The target is the DUF4375 domain-containing protein from Planococcus.

Target sequence: MTADDIWNAMVDLISGMDYPTGDAVKDEAFLLFQFHSAMEGGGHESFLNLFEEDIEKVGPSTFFHGLIQSLIRIGGAAYAEIEKKYGLPLWQGYKALEEGGLEEEAFYVLIEKADKKYTALDPQMDRLLKTYFEELYGKRGSS

Starting nanobody, numbered sequentially along the chain: DVQLVESGGGLVQPGGSLRLSCAASESLSEDSITAWYRQGPGEQRELVAVIFDLDLTIYADSVKGRFTISRDNAKNMVYLLMSNLRPEDTAVYYCNRSANGPWGQGTQVTVSS

Folding the sequences together gives this model.
Amino acid sequence: MTADDIWNAMVDLISGMDYPTGDAVKDEAFLLFQFHSAMEGGGHESFLNLFEEDIEKVGPSTFFHGLIQSLIRIGGAAYAEIEKKYGLPLWQGYKALEEGGLEEEAFYVLIEKADKKYTALDPQMDRLLKTYFEELYGKRGSS
Amino acid sequence: DVQLVESGGGLVQPGGSLRLSCAASESLSEDSITAWYRQGPGEQRELVAVIFDLDLTIYADSVKGRFTISRDNAKNMVYLLMSNLRPEDTAVYYCNRSANGPWGQGTQVTVSS
């Protein structure tokens, strides 16, 4: 099974999920895949847009703690440090902007700071996720 | 609603320092943002500094490196430490949790030789 086959299988699995499922393994895989996809497409703002309802439902402190722990588990400590520093402030700014409590430019300065740190680590996330999905998919599909 | 009251303004010479205080009537939640704004004579109100959750801070370019926003949650206080003040920093300074108001009376800072 090639790396492309594993990635495509994970895309198929993720696309069929009704997140959150309550299955810790599936939910972590979904979160990490969608985090990476959103960060590649539009940075932290794209990620916040994608997970806004879930963050509200779970609570921002709990949600970002979970993301941070998942990043650490896959060997992404540097990514975890970014989210540890910026996650809650970014959420706070995102909600404040929606309510008119923050100037738009101030929020995007914060976004730019966090996104710059994230992209400085490229392409480590691709490698970390590839390894993570290979291990996850290999356990399920190996004979 | 939390009430915010500004204090600490005054007359100071160029190059001087002041610390402004923003007193909250009750504890601020971790979801609250506090910001300092200023309005000079005949000018529109402008953002000066913001403090977010986890004490992450953002500054207007005009004050970066000279001003420091901070908070003391035990005292329900947010501060603006202003250093190396210039005549163009002359303004009424406001603290607020919302860009839309309501606004307090503010505290006047005048930088004059």

Every structure and binding outcome here is computed, and none comes from an experiment.

## Design 1: D53I

The D53I variant shows greatly improved predicted binding. In the binder's CDR2, Asp53 touches target Leu88 and makes a backbone hydrogen bond to Gln92. Isoleucine keeps both and adds contact with Pro89 and Gln92, probably suiting this greasy helical surface better than a charge does. Binder Thr57 and Ala99 also gain backbone bonds to target Lys113 and Gly101, respectively. This becomes the parent, the best design so far, on which we build.

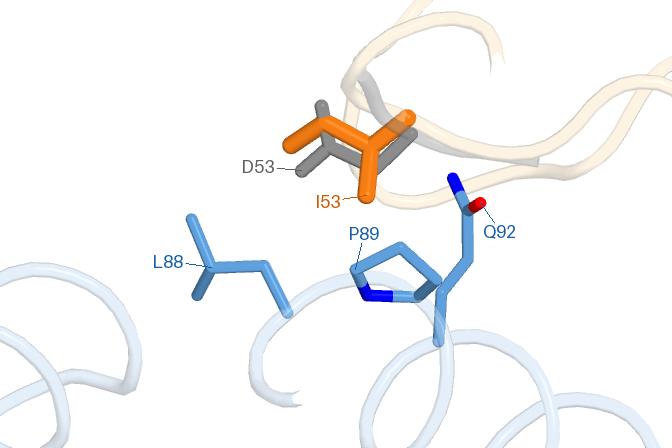
D53I beside target Leu88, Pro89 and Gln92, with the old side chain gray, the new one orange and target residues blue. The close-ups each come from a single predicted structure, whose polar contacts are dashed; a bond that most other predictions lack is treated as absent in the text.

## Design 2: N100Y

Here's what N100Y does to this binder: it lowers predicted affinity. Asn100, in CDR3, hydrogen-bonds to the backbone of target Glu99 and Gly100. Tyrosine merely rests against Gly100, and binder Ala99 loses its hold on Gly101. A small amide seems the better partner for this backbone, so we keep the parent.

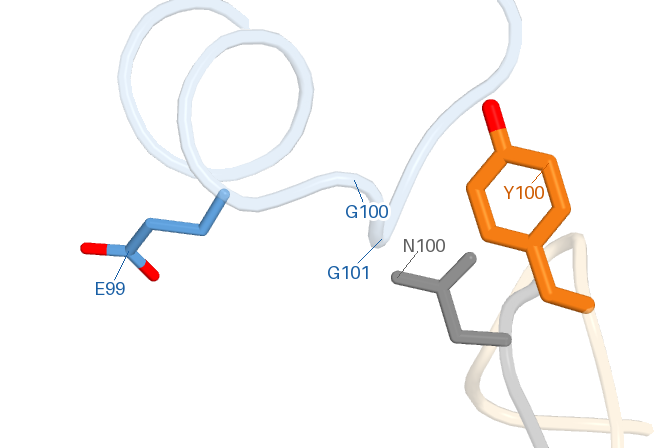
N100Y beside target Glu99, Gly100 and Gly101.

## Design 3: D31S/F52L/L54Y

Versus the parent, D31S/F52L/L54Y is predicted to bind far worse. In the parent, Asp31 only grazes target Gln92, but Phe52 spans Pro89, Gln92, Leu102 and Leu110, and Leu54 covers Leu88 and Pro89. The variant cannot be placed reliably. Disturbed hydrophobic packing is a plausible cause, though we cannot single out one substitution.

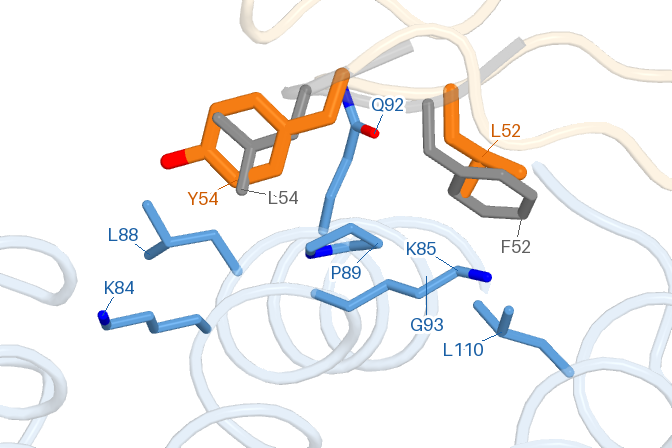
F52L and L54Y near target Leu88, Pro89, Gln92 and Leu110.

## Design 4: I33T/I53F/L56N

The I33T/I53F/L56N variant is expected to bind much less tightly than the parent. The parent's Ile33 leans on target Gln92, Ile53 on Leu88, Pro89 and Gln92, and Leu56 on Lys85, Tyr86, Pro89 and Leu110. Making two of these polar and enlarging the third may spoil the fit, but with no trustworthy pose we cannot see how.

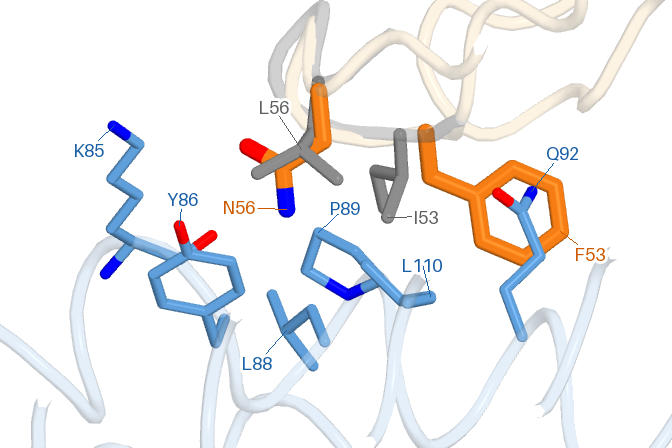
I53F and L56N laid onto the parent's pose, near target Tyr86, Leu88, Pro89 and Leu110.

## Design 5: S98N/A99K

Under S98N/A99K, predicted affinity goes up. Binder position 98 only brushes the target, before and after. Lys99 keeps alanine's backbone bond to target Gly101, lies along the loop from Gly100 to Glu103, and forms a salt bridge with Glu103. That reach and charge probably outweigh binder Asn100's lost bond to Glu99, although the substitutions are not separated here. Both go into the new parent.

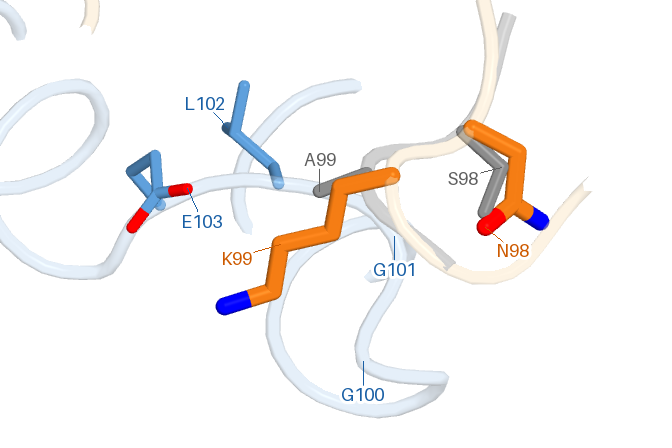
S98N and A99K beside target Gly100, Gly101, Leu102 and Glu103.

## Design 6: T57P

The T57P variant shows sharply reduced predicted binding. Thr57, in CDR2, bonds through its backbone to target Lys113, whereas proline makes no lasting contact. Proline lacks an amide hydrogen and restricts the chain's shape, and either could break that bond. Binder Lys99 also loses its salt bridge, so the disturbance appears to spread.

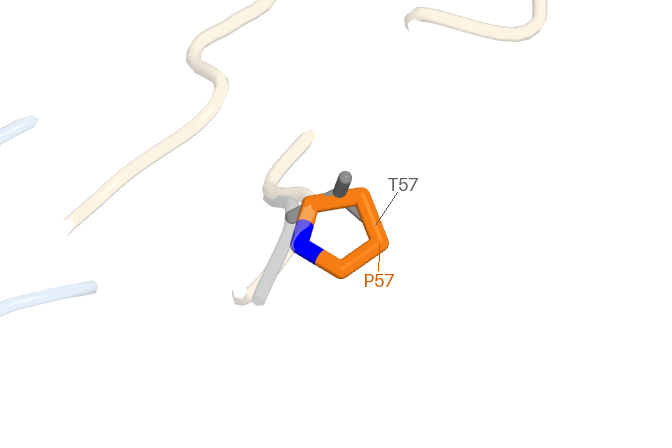
T57P with the old binder laid onto the new pose, and no target residue near enough to draw.

## Design 7: I53Y/N98S

Here's what I53Y/N98S does: it lowers predicted affinity a great deal. Tyr53 meets the same target residues as isoleucine, and Ser98 stays marginal, so the local contacts explain little. Elsewhere, binder Leu54 leaves Leu88, and Lys99 loses its salt bridge to Glu103 while framework Tyr37 gains a hydrogen bond there. Perhaps the bulky ring shifts the binder.

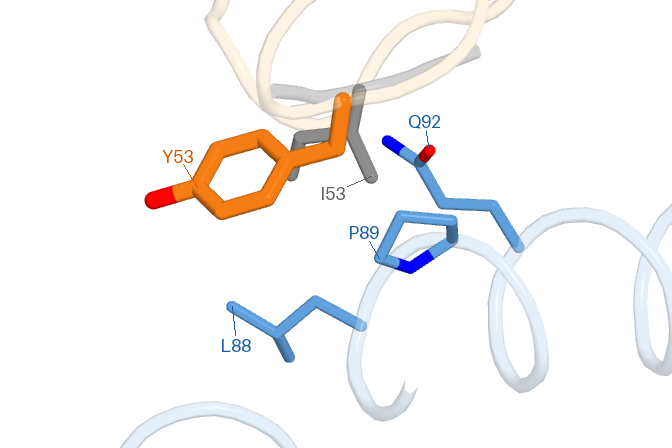
I53Y beside target Leu88, Pro89 and Gln92.

## Design 8: L54G/K99A

Versus the parent, L54G/K99A binds far worse in the prediction. Glycine gives up Leu54's contact with target Leu88 and Pro89. Ala99 retains the backbone bond to Gly101 but loses the loop packing and salt bridge, and framework Leu47 slips off Glu103. Stripping side chains from separate parts of the interface likely costs at both.

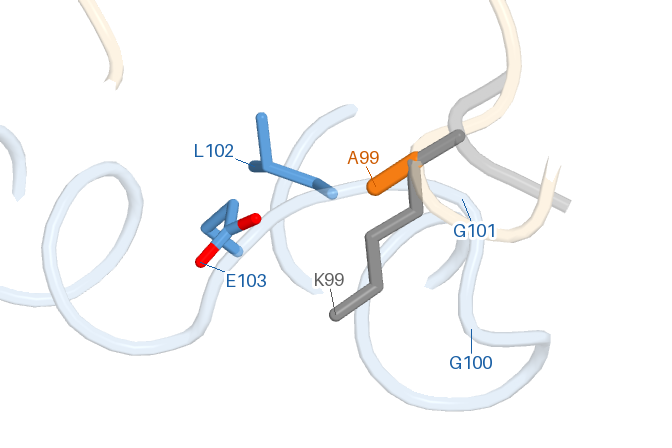
K99A beside target Gly100, Gly101, Leu102 and Glu103.

## Design 9: S32H/L56V/I58V

The S32H/L56V/I58V variant is expected to bind more tightly than the parent. His32, like serine, only skims target Gln92. Val56 keeps Lys85, Tyr86 and Pro89 but lets go of Leu110, while Val58 keeps isoleucine's contacts with Ala106, Val109 and Leu110. Binder Phe52 now reaches Gly93, so the smaller side chains may let CDR2 settle closer. All three substitutions carry forward, sharing the credit.

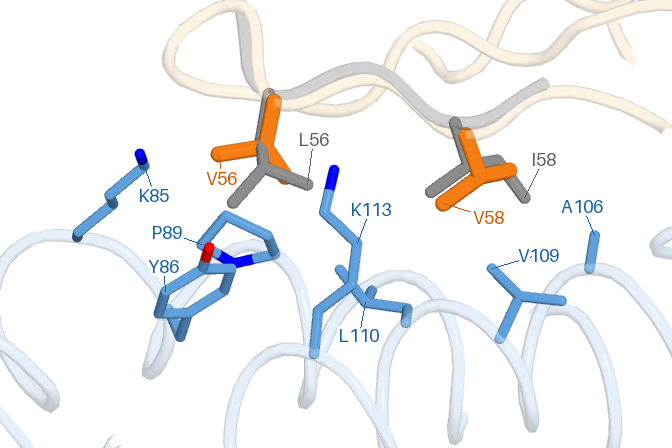
L56V and I58V near target Tyr86, Pro89, Ala106, Val109 and Leu110.

## Design 10: D31T/I53W/N98Y

Under D31T/I53W/N98Y, predicted affinity goes down steeply. Thr31 preserves the backbone bond to target Gln92, and Tyr98 gains contact with Ala96, Glu99 and Gly101, including a hydrogen bond to Glu99. But Trp53 loses isoleucine's packing against Pro89 and Gln92, and binder Lys99 loses its bond to Gly101. The large rings seem to displace more valuable contacts than they add.

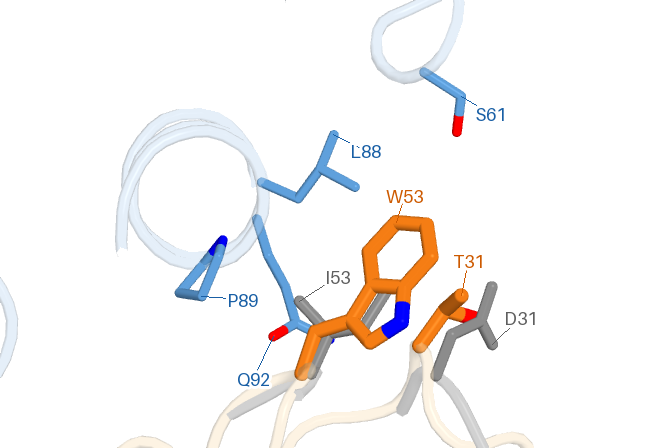
I53W and D31T near target Leu88, Pro89 and Gln92.

## Design 11: E30D/T57A

The E30D/T57A variant shows essentially unchanged predicted binding. Binder position 30 has no stable target contact with either acid. Ala57 keeps the backbone bond to target Lys113, which suggests that threonine's side chain is dispensable, and binder Lys99's lost contact with Gly100 has no evident cost. The parent stays.

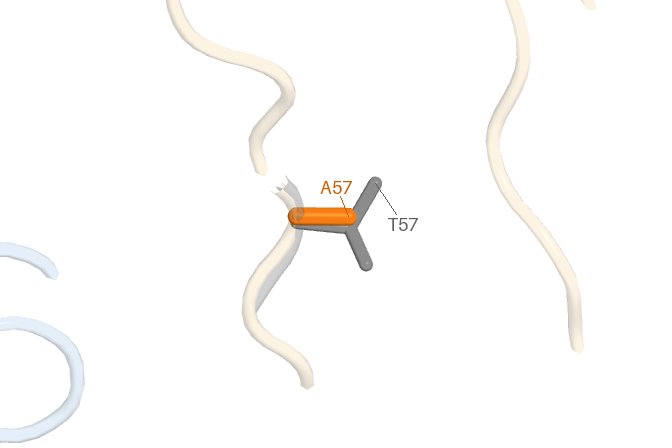
T57A, with no target residue near enough to draw.

## Design 12: K99Y

Here's what K99Y does to this binder: it lowers predicted affinity. Tyrosine keeps the backbone bond to target Gly101 and still touches Leu102 and Glu103, but it cannot form the salt bridge. Binder Leu47, Phe52 and Val56 also shed contacts. This single substitution supports the idea that lysine's charge matters.

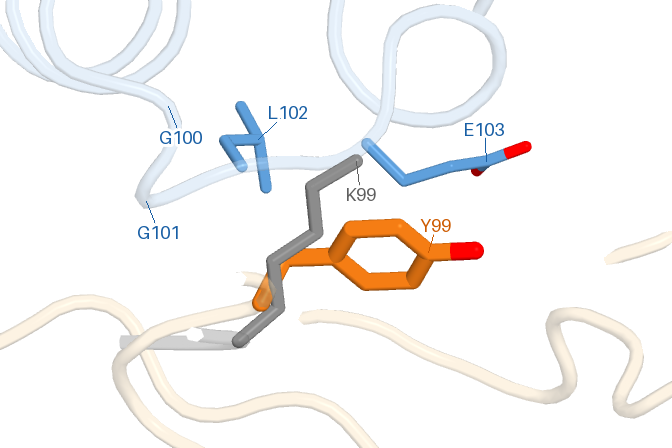
K99Y beside target Gly100, Gly101, Leu102 and Glu103.

## Design 13: I33V/F52Y/V56I

Versus the parent, I33V/F52Y/V56I is predicted to bind worse. Val33 still touches target Gln92, and Tyr52 keeps phenylalanine's contacts while hydrogen-bonding to the backbone of Ala106. However, Ile56 loses Tyr86, binder Leu47 leaves Ala106, and Val58 leaves Ala106 and Leu110. New hydrogen bonds, including others to Gln92 and Glu103, apparently fail to repay the lost packing.

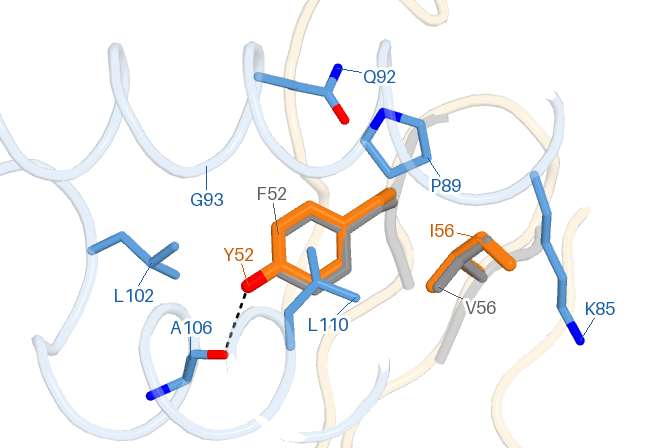
F52Y and V56I near target Lys85, Pro89, Leu102, Ala106 and Leu110.

## Design 14: I33R

Taken alone, I33R is expected to bind less tightly than the parent. In CDR1, arginine keeps isoleucine's contact with target Gln92, reaches Leu102 and hydrogen-bonds to the backbone of Gly101. Although binder Tyr37 gains a bond to Glu103, Lys99 loses its salt bridge there. A second long, positive side chain at this loop may compete with the lysine.

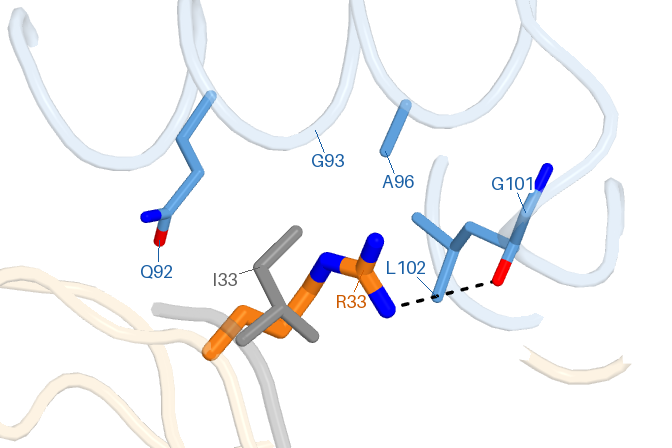
I33R beside target Gln92, Gly101 and Leu102.

## Design 15: D31G/F52Q/L54F

Under D31G/F52Q/L54F, predicted affinity falls a long way, and no dependable pose emerges. The parent bonds to target Gln92 through Asp31's backbone and covers hydrophobic surface with Phe52 and Leu54. Polar glutamine seems a poor replacement for a ring lying among Pro89, Leu102 and Leu110, but the other substitutions could contribute too.

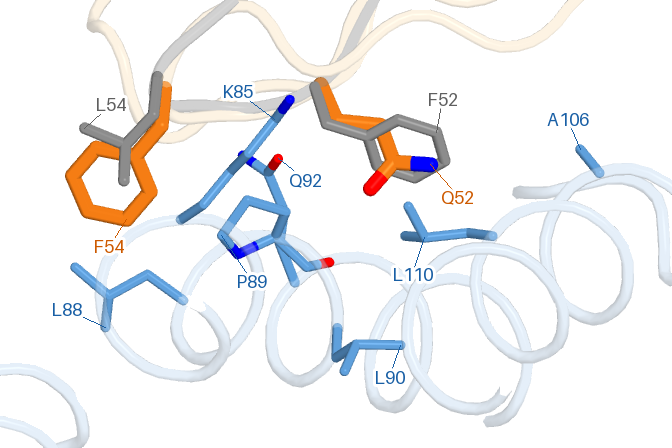
F52Q and L54F laid onto the parent's pose, near target Leu88, Pro89 and Leu110.

## Design 16: F52I

The F52I variant shows greatly reduced predicted binding. Phenylalanine bridges target Pro89, Gly93, Leu102 and Leu110, whereas isoleucine reaches only Pro89 and Gln92. Binder Val56 also loses Lys85 and Tyr86, and Leu47 loses Ala106. Hydrophobicity alone appears insufficient: this site seems to need the ring's length and flat face.

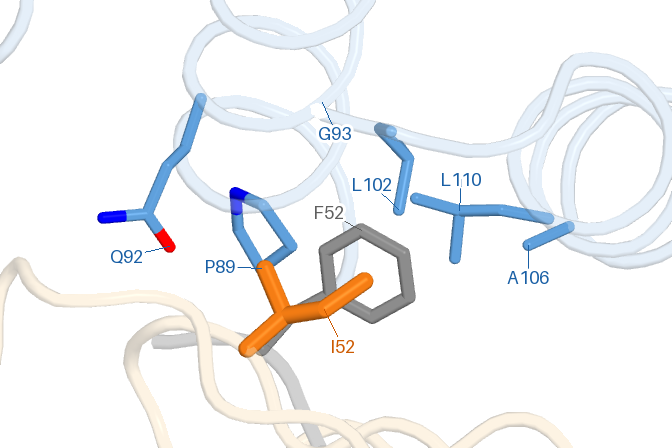
F52I among target Pro89, Gln92, Gly93, Leu102 and Leu110.

## Design 17: T57V/K99Y

Here's what T57V/K99Y does: it lowers predicted affinity. Val57 maintains the backbone bond to target Lys113, while Tyr99 again forfeits the salt bridge with Glu103. The outcome resembles K99Y alone, so the lysine's removal is probably responsible, and we keep the parent.

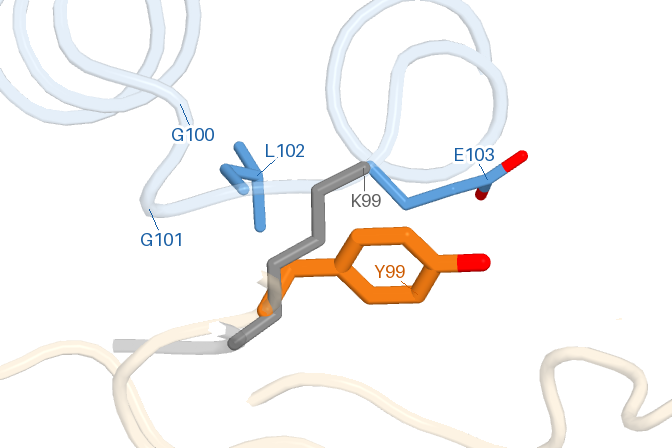
K99Y beside target Gly100, Gly101, Leu102 and Glu103.

## Design 18: I53H/L54I/V58S

Versus the parent, I53H/L54I/V58S is predicted to bind far worse. His53 keeps the backbone bond to target Gln92 but no longer packs against it. Ile54 loses Leu88 and only grazes Lys84 and Pro89, while Ser58 loses Leu110 and scarcely reaches Ala106 and Val109. Thinner hydrophobic contact across CDR2 is the likely cause.

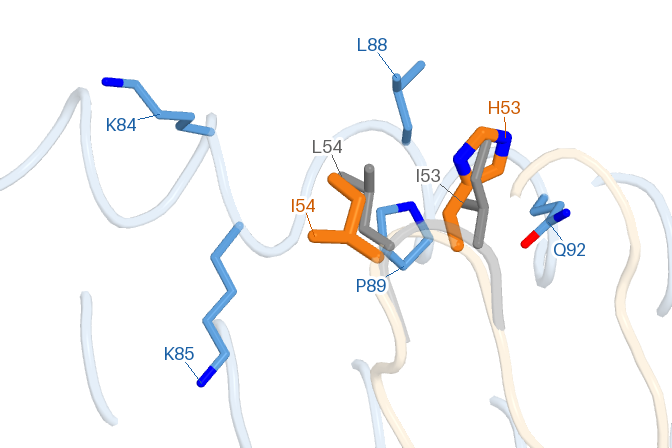
I53H and L54I near target Lys84, Leu88, Pro89 and Gln92.

## What this target wants

The best design overall is design 9, carrying S32H/D53I/L56V/I58V/S98N/A99K. It has a confidently modelled interface and is predicted to bind far better than the start.

Final sequence: DVQLVESGGGLVQPGGSLRLSCAASESLSEDHITAWYRQGPGEQRELVAVIFILDVTVYADSVKGRFTISRDNAKNMVYLLMSNLRPEDTAVYYCNRNKNGPWGQGTQVTVSS

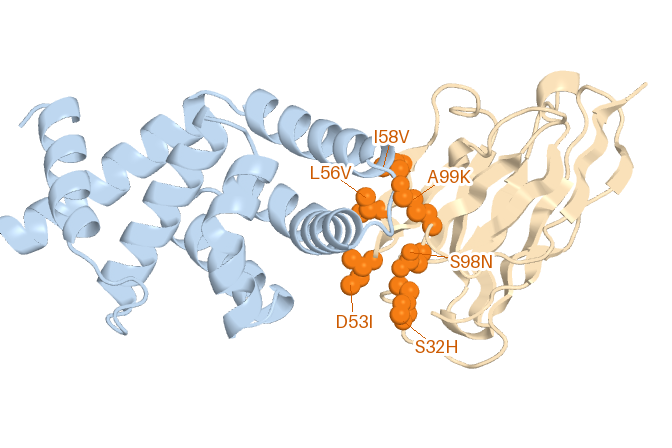
The final complex, with the target pale blue, the binder pale orange and side chains that differ from the start as orange spheres.

The predictions favor a closely fitted, hydrophobic CDR2. That means phenylalanine at binder position 52, between target Pro89, Gly93, Leu102 and Leu110, with isoleucine at 53 and leucine at 54 over Leu88 and Pro89. Compact valines suit 56, against Tyr86 and Pro89, and 58, against Ala106, Val109 and Leu110, although they are tested only together with His32. Position 57 works through its backbone bond to Lys113, which survives with alanine or valine but not proline.

In CDR3, the predictions favor lysine at 99 to pair with target Glu103, and asparagine at 100 to bond with the loop's backbone. Binder Ile33 and the backbone at 31 hold Gln92, while Tyr37, Leu47 and Val50 add support around Leu102 and Glu103.

They argue against losing the ring at 52, or introducing arginine at 33 or tyrosine at 99 or 100. Rings at 53 and polar residues at 56 or 58 also fare poorly, though only in combinations. Above all, they disfavor extra hydrogen bonds that come at the expense of the hydrophobic packing or the salt bridge.